Nanobody variants against a Flavobacteriaceae outer membrane efflux protein

The target was an outer membrane efflux protein from Flavobacteriaceae, possibly a single domain of it: MRNAKVNLEAQKILKEQLLVSIVRDFNNAWDDYENKLSVYRLQEHNIKTAQNNFDRTEEQFKLGQINSIEFRQAQINLLNAELSRNQAKYLAKIAEMQMLQISGDLLNIEF

Starting nanobody, numbered sequentially like the target: QVQLVESGGGLVQAGGSLRLSCAASGYTSGRTIMGWYRQAPGKERELVAGIVVDTGLAYYADSVKGRFTISRDNAKNTVYLQMNSLKPEDTAVYYCAAIVLRPLPSPYWGQGTQVTVSS

A model of the two together, with the target as the first chain:
Amino acid sequence: MRNAKVNLEAQKILKEQLLVSIVRDFNNAWDDYENKLSVYRLQEHNIKTAQNNFDRTEEQFKLGQINSIEFRQAQINLLNAELSRNQAKYLAKIAEMQMLQISGDLLNIEF
Amino acid sequence: QVQLVESGGGLVQAGGSLRLSCAASGYTSGRTIMGWYRQAPGKERELVAGIVVDTGLAYYADSVKGRFTISRDNAKNTVYLQMNSLKPEDTAVYYCAAIVLRPLPSPYWGQGTQVTVSS
Repeated sequence: MRNAKVNLEAQKILKEQLLVSIVRDFNNAWDDYENKLSVYRLQEHNIKTAQNNFDRTEEQFKLGQINSIEFRQAQINLLNAELSRNQAKYLAKIAEMQMLQISGDLLNIEF
Repeated sequence: QVQLVESGGGLVQAGGSLRLSCAASGYTSGRTIMGWYRQAPGKERELVAGIVVDTGLAYYADSVKGRFTISRDNAKNTVYLQMNSLKPEDTAVYYCAAIVLRPLPSPYWGQGTQVTVSS
């Protein structure tokens, strides 16, 4: 009886420590997700500006108003903006998946 | 204090559908996960599905994935469990729970609603 009671109390303490840890991790994952989503939304706005600038530069190139080096620089700027937006989207998806995984852990704890 | 009221349980034939509702009152000010659990006679309570209320991100137990869908209506503070393709082994009392994400959370439980699937 005495050893069984001590083991039960030890299991209770370990469960509480696990729960506190999982809640902390979930809140951190939630904060990370919100931050990543905010960056992605900003990059979606910024890519619209880069696309508009590229479209104007493409028309100037067709009219012979700029050379191929200038046109290539505009292409590179748009590709970099697209890469930044895509990276931000990918990072937000990773954060979302981490939040999902931790939510499953939290929901499966016996309270 | 959060109070949860389940509804929508009943008797249904295998292959049928039911929609459970969990209405929350007593408003929480914290980040919240809500979930559906079930307990069949002689068995332990098990998680069925969960949802992160503010984001809509949903979790499903493997046994119900593809058949059950959890959703929310934040305007009504209500979480739903749509149960399709029901099987006799889905027969249980279904409980709604809410977990407010403070450092040492405790769940709020509803009283449960009976779901019975006849063969």

All structures and changes in binding described here were computed, and none was checked by experiment.

The first variant combined p.Arg31Ile in CDR1 with p.Leu101Gly in CDR3, and its predicted binding was weaker. Arg31 had formed salt bridges with target Asp31 and Glu34, hydrogen-bonded to the backbone of target Asn27 and lain against target Trp30, whereas isoleucine made no lasting contact. Glycine gave up the leucine's hold on target Val23, Phe26 and Trp30, and the nanobody bound in a different pose. Either swap could have been responsible, and the starting sequence remained the working design.

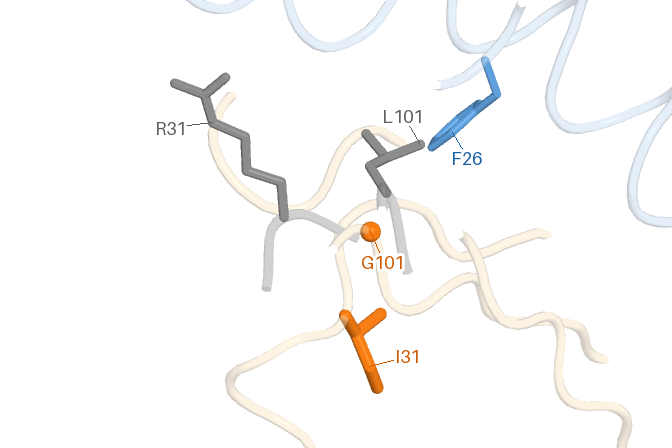
The p.Leu101Gly and p.Arg31Ile swaps with target Phe26, the old binder overlaid on the new pose (old side chains gray, new ones orange, target residues blue). Here and below, any dashes link polar atoms that lie close in one sampled model; only those that persist from model to model count as bonds in the text.

Pairing p.Leu101His with p.Leu104Arg in CDR3 gave a predicted loss. Histidine kept target Val23 but lost the aromatic rings of Phe26 and Trp30. Leu104 had only grazed the target, and arginine found no steady partner. A more polar loop may have suited this largely nonpolar surface less well, and neither swap was kept.

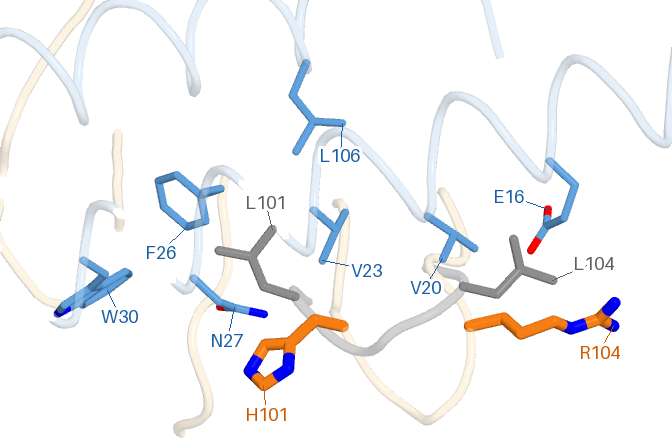
The p.Leu101His and p.Leu104Arg swaps with target residues including Val23, Phe26 and Trp30.

With p.Ile99Trp and p.Pro103Trp, both in CDR3, predicted affinity was about level. Trp99 reached target Leu106 and Leu107 as well as the Phe111 that isoleucine had touched, while Trp103 engaged nothing consistently. Elsewhere, binder Thr55 and Leu101 came away from target Trp30, so gains and losses may have cancelled. The working design stayed as it was.

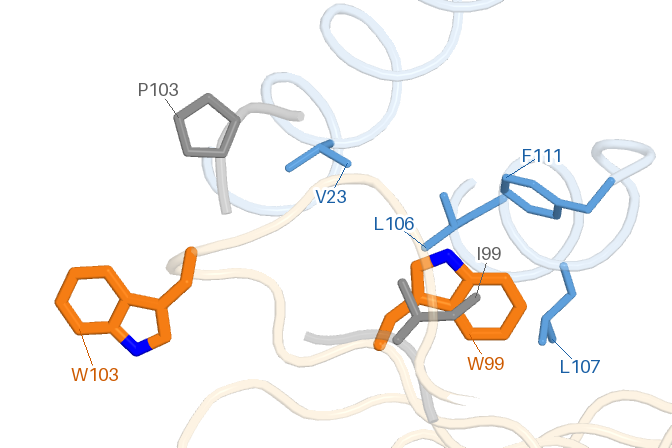
The p.Ile99Trp and p.Pro103Trp swaps with target Val23, Leu106, Leu107 and Phe111.

The modelled interface deteriorated sharply with p.Ile33Arg in CDR1 and p.Ile99Phe in CDR3, and the pair was dropped. The complex could no longer be placed reliably. Ile33 had sat among target Phe26, Ser103, Leu106 and Leu107, a mostly hydrophobic patch where a long, charged side chain would be costly to bury. Since position 99 had just accepted tryptophan, the arginine was the likelier cause, though it was never tried alone.

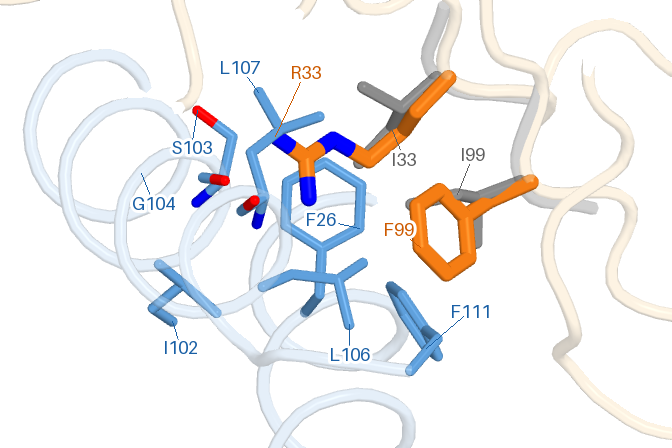
The p.Ile33Arg and p.Ile99Phe swaps overlaid on the earlier design's pose, with target residues including Phe26, Ser103, Leu106, Leu107 and Phe111.

A variant carrying p.Leu101Ile and p.Pro107Arg in CDR3 outperformed the working design in silico. Proline had only rested against target Phe111. Arginine kept that contact and added hydrogen bonds to the backbone of target Leu106 and Ile109, where the helix gives way to a loop. Ile101 retained only target Phe26, the pose shifted, and binder Arg31 lost its salt bridge to target Glu34. The new backbone bonds plausibly outweighed these losses, and both swaps entered the working design.

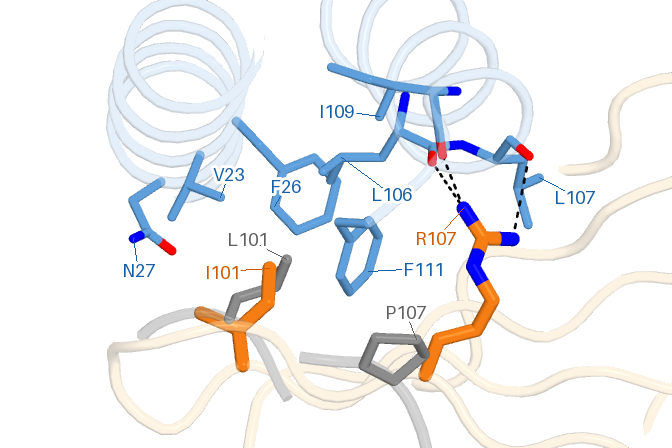
The p.Leu101Ile and p.Pro107Arg swaps with target residues including Phe26, Leu106, Ile109 and Phe111.

On its own, p.Thr55Phe in CDR2 raised predicted affinity. Threonine had been touching just target Met99, while the phenyl ring also spread across target Trp30, Tyr33 and Glu34. With another shift in pose, binder Leu57 gained contact with target Tyr33 and Leu100. A large ring probably covered this aromatic face of the helix better than a small polar side chain could. The swap was carried forward.

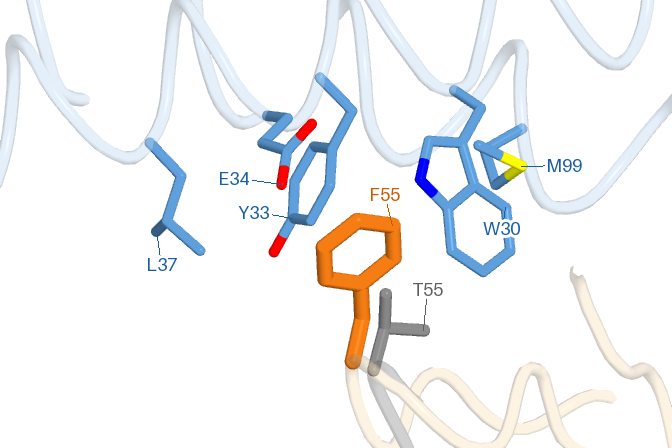
The p.Thr55Phe swap with target Trp30, Tyr33, Glu34, Leu37 and Met99.

Predicted binding became weaker when p.Arg31Val was combined with p.Arg107Tyr. Valine had no stable contact, so the salt bridge to target Asp31, the hydrogen bonds to Asn27 and the arginine's packing against Phe26 and Trp30 all disappeared. Tyr107 kept target Phe111 and the backbone bond to target Leu106, losing the one to Ile109. The heavier loss of contacts pointed to position 31, although the swaps were not separated. Both arginines stayed.

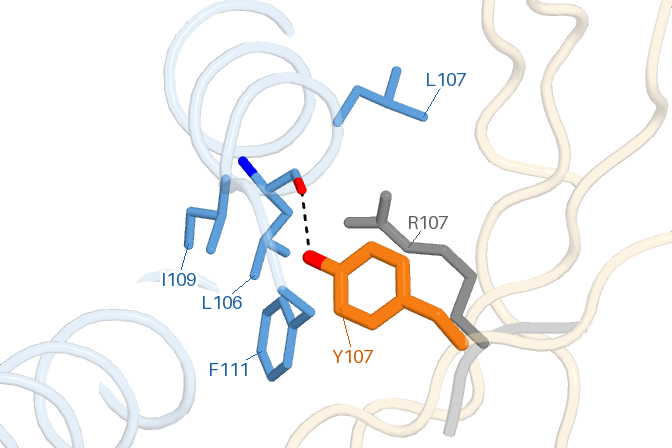
The p.Arg107Tyr swap with target Leu106, Leu107, Ile109 and Phe111.

The CDR2 swap p.Leu57Ile made no appreciable difference in silico. Both isomers lay against target Tyr33, Glu96 and Leu100, suggesting that this site was indifferent to where the side chain branched. Leucine was retained.

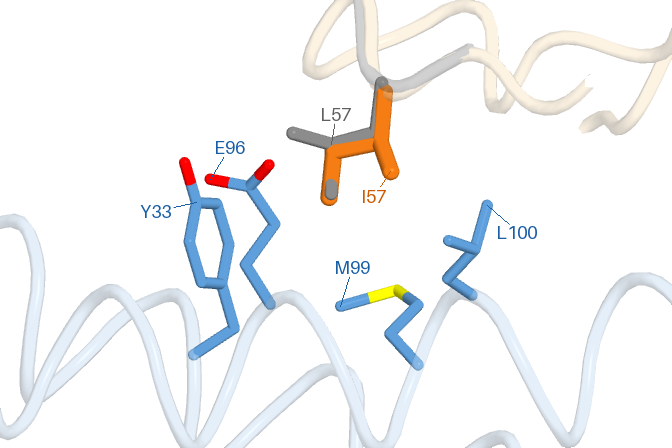
The p.Leu57Ile swap with target Tyr33, Glu96, Met99 and Leu100.

Introducing p.Gly50Tyr and p.Asp54Tyr together in CDR2 produced a predicted gain. Glycine had scarcely reached target Leu107, whereas Tyr50 fitted against target Ser103, Gly104 and Leu107 and hydrogen-bonded to the backbone of Leu100 and Gly104. Tyr54 stayed on target Trp30, as aspartate had, and added a hydrogen bond to target Glu34. The swap at 54 also removed a negative charge near that acidic residue, which may have helped. Both tyrosines joined the working design.

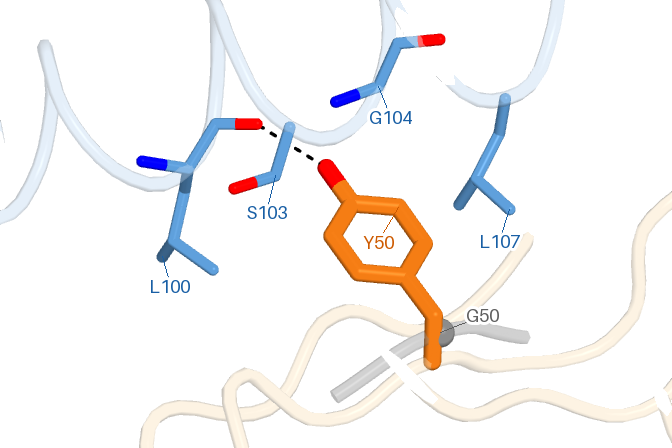
The p.Gly50Tyr swap with target Leu100, Ser103, Gly104 and Leu107.

The CDR3 pair p.Pro103Tyr and p.Pro105Asn brought a large predicted loss. Position 103 had no steady target contact before or after. Pro105, however, had nestled against target Leu19, Val23 and Phe111, and asparagine only brushed Leu19 and Phe111. Binder Tyr54 also lost its bond to target Glu34. A polar residue probably suited this hydrophobic cluster poorly, and removing both prolines may have loosened the loop. The variant was set aside.

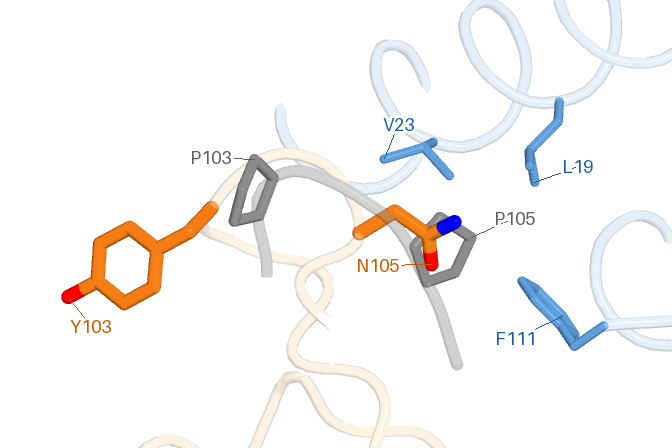
The p.Pro105Asn and p.Pro103Tyr swaps with target Leu19, Val23 and Phe111.

Predicted affinity held steady with p.Tyr50Arg and p.Ala58Ser in CDR2. Arginine preserved the backbone bond to target Leu100 and the contact with Leu107, and hydrogen-bonded to target Ser103 instead of Gly104, apparently a fair exchange. Serine, like alanine, only skimmed target Leu100. Neither swap was adopted.

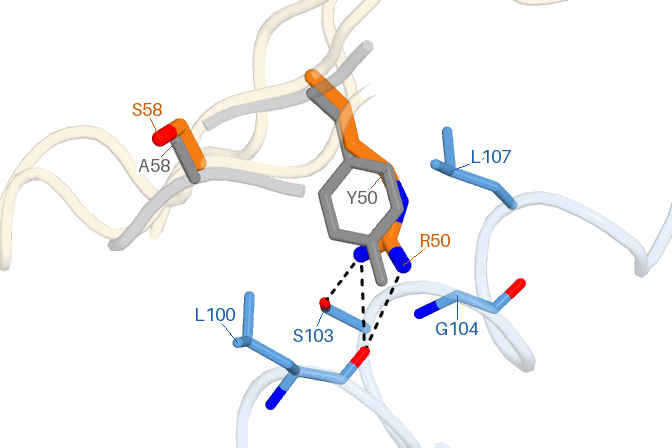
The p.Tyr50Arg and p.Ala58Ser swaps with target Leu100, Ser103, Gly104 and Leu107.

With p.Tyr50Leu and p.Phe55Pro, the variant underperformed badly in silico and was discarded. Leucine still met target Ser103 and Leu107 but could not make the tyrosine's hydrogen bonds. Proline touched target Trp30, Tyr33 and Met99 but not Glu34, and binder Tyr54 lost its bond to that glutamate. Proline offers less surface than phenylalanine and constrains the backbone, so it may have disturbed CDR2, but its share of the loss was not isolated.

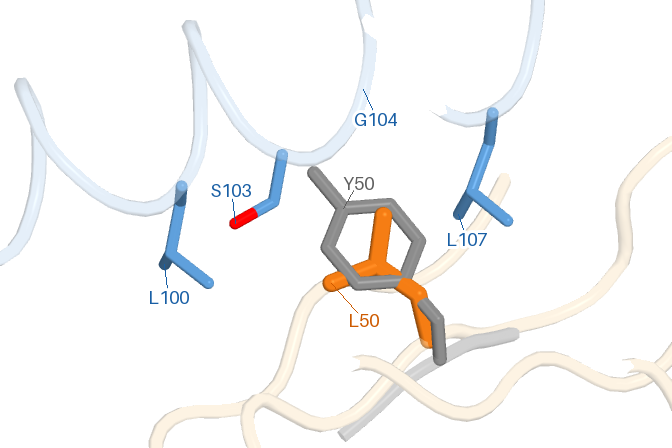
The p.Tyr50Leu swap with target Leu100, Ser103, Gly104 and Leu107.

The modelled interface was about as good after p.Ile101Val and p.Pro103Ile in CDR3. Valine kept the isoleucine's contact with target Phe26, and Ile103 just grazed target Val23. The working design was unchanged. This tolerance at 103 suggested that the earlier loss on replacing both prolines owed more to position 105.

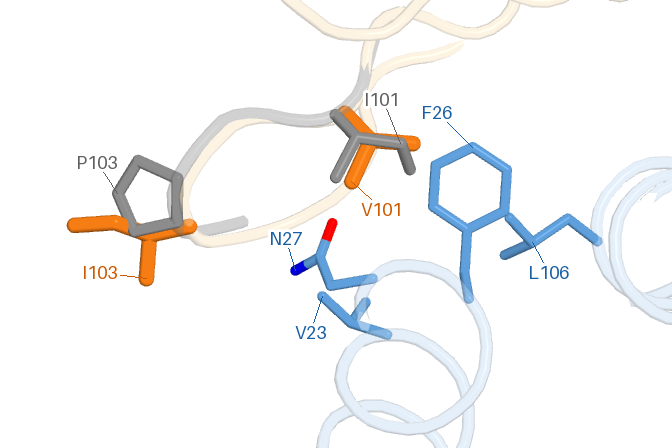
The p.Ile101Val and p.Pro103Ile swaps with target Val23, Phe26, Asn27 and Leu106.

The single swap p.Arg107Trp left predicted binding much the same. Arginine had by now been bonding to the backbone of target Leu106, Leu107 and Ile109. Tryptophan kept only the bond to Leu106 but lay across target Leu19, Ile109, Glu110 and Phe111. Broader packing seemed to make up for the lost bonds, implying that a positive charge was not required here. Arginine remained in place.

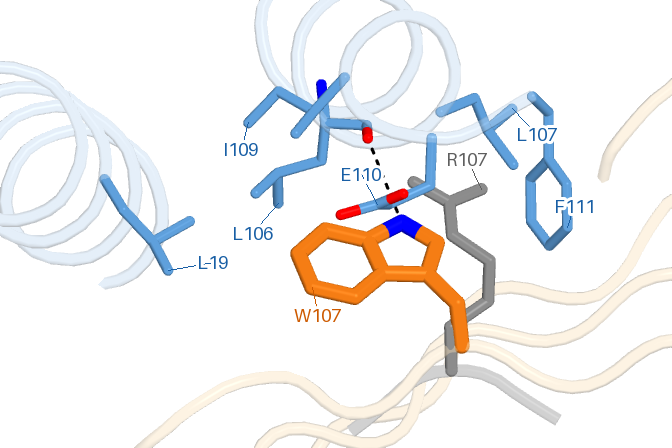
The p.Arg107Trp swap with target Leu19, Leu106, Leu107, Ile109, Glu110 and Phe111.

Combining p.Ile33Thr with p.Leu57Ile gave neither a predicted gain nor a loss, and the pair was not kept. Ile57 again matched the leucine's contacts. Threonine held target Ser103 but let go of Phe26, Leu106 and Leu107, while binder Tyr37, Tyr50 and Phe55 picked up contacts that may have compensated. Position 33 could thus accept a small, uncharged polar residue, in contrast to the variant with arginine there.

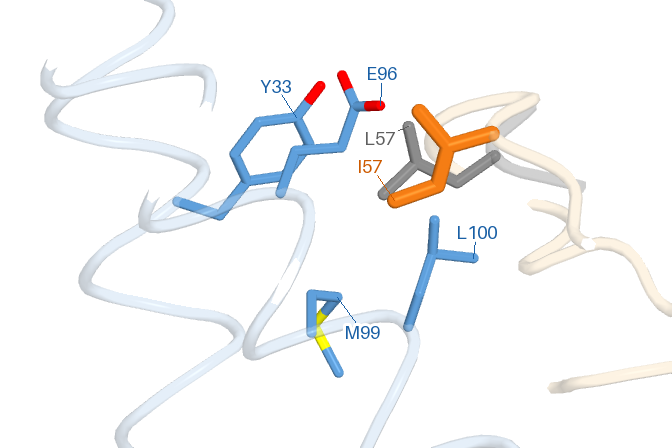
The p.Leu57Ile swap with target Tyr33, Glu96, Met99 and Leu100.

A variant with p.Ala58Thr and p.Ile99Leu performed on a par with the working design in silico and did not replace it. Position 58 remained at the fringe of target Leu100. Leu99 met the same target residues as isoleucine, namely Leu106, Leu107 and Phe111, consistent with a hydrophobic site that accepted several shapes.

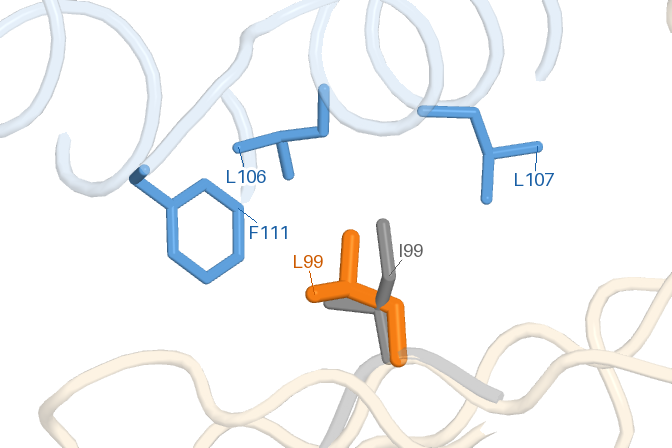
The p.Ile99Leu swap with target Leu106, Leu107 and Phe111.

After p.Tyr50Ser alone, predicted affinity hardly moved. Serine lost the tyrosine's backbone bonds and nearly all its packing, keeping only a glancing contact with target Leu107, while binder Arg31 regained a bond to the backbone of target Asn27. The contacts did not readily explain so small an effect. Tyrosine stayed, but its dispensability hinted that position 54 had mattered in the paired gain, and Pro55 in the loss seen with Leu50.

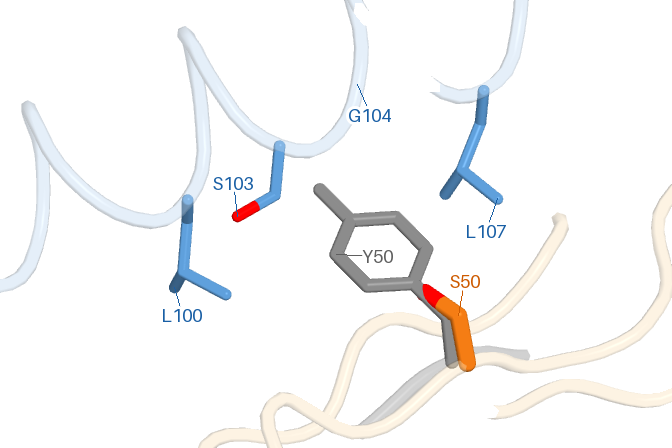
The p.Tyr50Ser swap with target Leu100, Ser103, Gly104 and Leu107.

Predicted binding was essentially unchanged by p.Tyr54Met, which was not adopted. Methionine stayed against target Trp30 without the hydrogen bond to Glu34, and binder Arg31 again recovered its backbone bond to target Asn27. Having an uncharged side chain on Trp30 in place of aspartate may therefore have counted for more than the tyrosine hydroxyl.

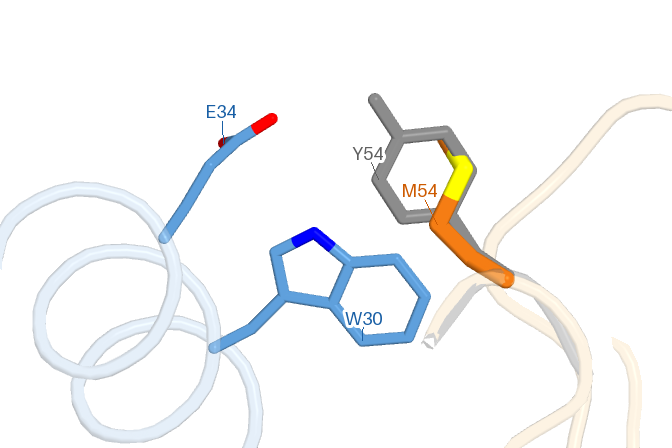
The p.Tyr54Met swap with target Trp30 and Glu34.

The best design overall carried p.Gly50Tyr, p.Asp54Tyr, p.Thr55Phe, p.Leu101Ile and p.Pro107Arg. It far outperformed the starting nanobody in silico, with a confidently modelled interface.

Final sequence: QVQLVESGGGLVQAGGSLRLSCAASGYTSGRTIMGWYRQAPGKERELVAYIVVYFGLAYYADSVKGRFTISRDNAKNTVYLQMNSLKPEDTAVYYCAAIVIRPLPSRYWGQGTQVTVSS

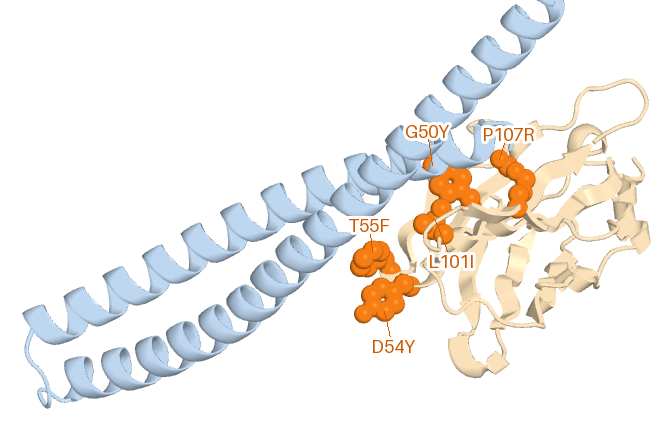
The whole final complex, with the target pale blue, the binder pale orange and side chains that differ from the start as orange spheres.

The predictions favored a binder that covered the target's exposed aromatic and aliphatic residues, with polar contacts at selected points. Around target Trp30 and Tyr33, they favored phenylalanine at binder position 55, the only swap to give a predicted gain by itself, along with tyrosine or methionine at 54 and leucine or isoleucine at 57. Arginine at binder position 31 suited target Asp31 and Asn27. Toward the target's C-terminal end, they favored a hydrophobic residue at binder position 99, proline at 105, and arginine or tryptophan at 107, each able to lie on target Phe111 and bond to the nearby backbone. Framework Tyr37 and Leu47, never varied, also held target Leu107.

Target Phe26 was served by isoleucine or valine at binder position 101 and by isoleucine at 33, although threonine was tolerated there. Binder position 50 accepted tyrosine, arginine or serine, and positions 58 and 103 offered little. The predictions disfavored variants with a short aliphatic residue at 31, arginine at 33, proline at 55, glycine or histidine at 101, or asparagine at 105. Each of those came paired with another swap, so they stood as likely liabilities rather than proven ones.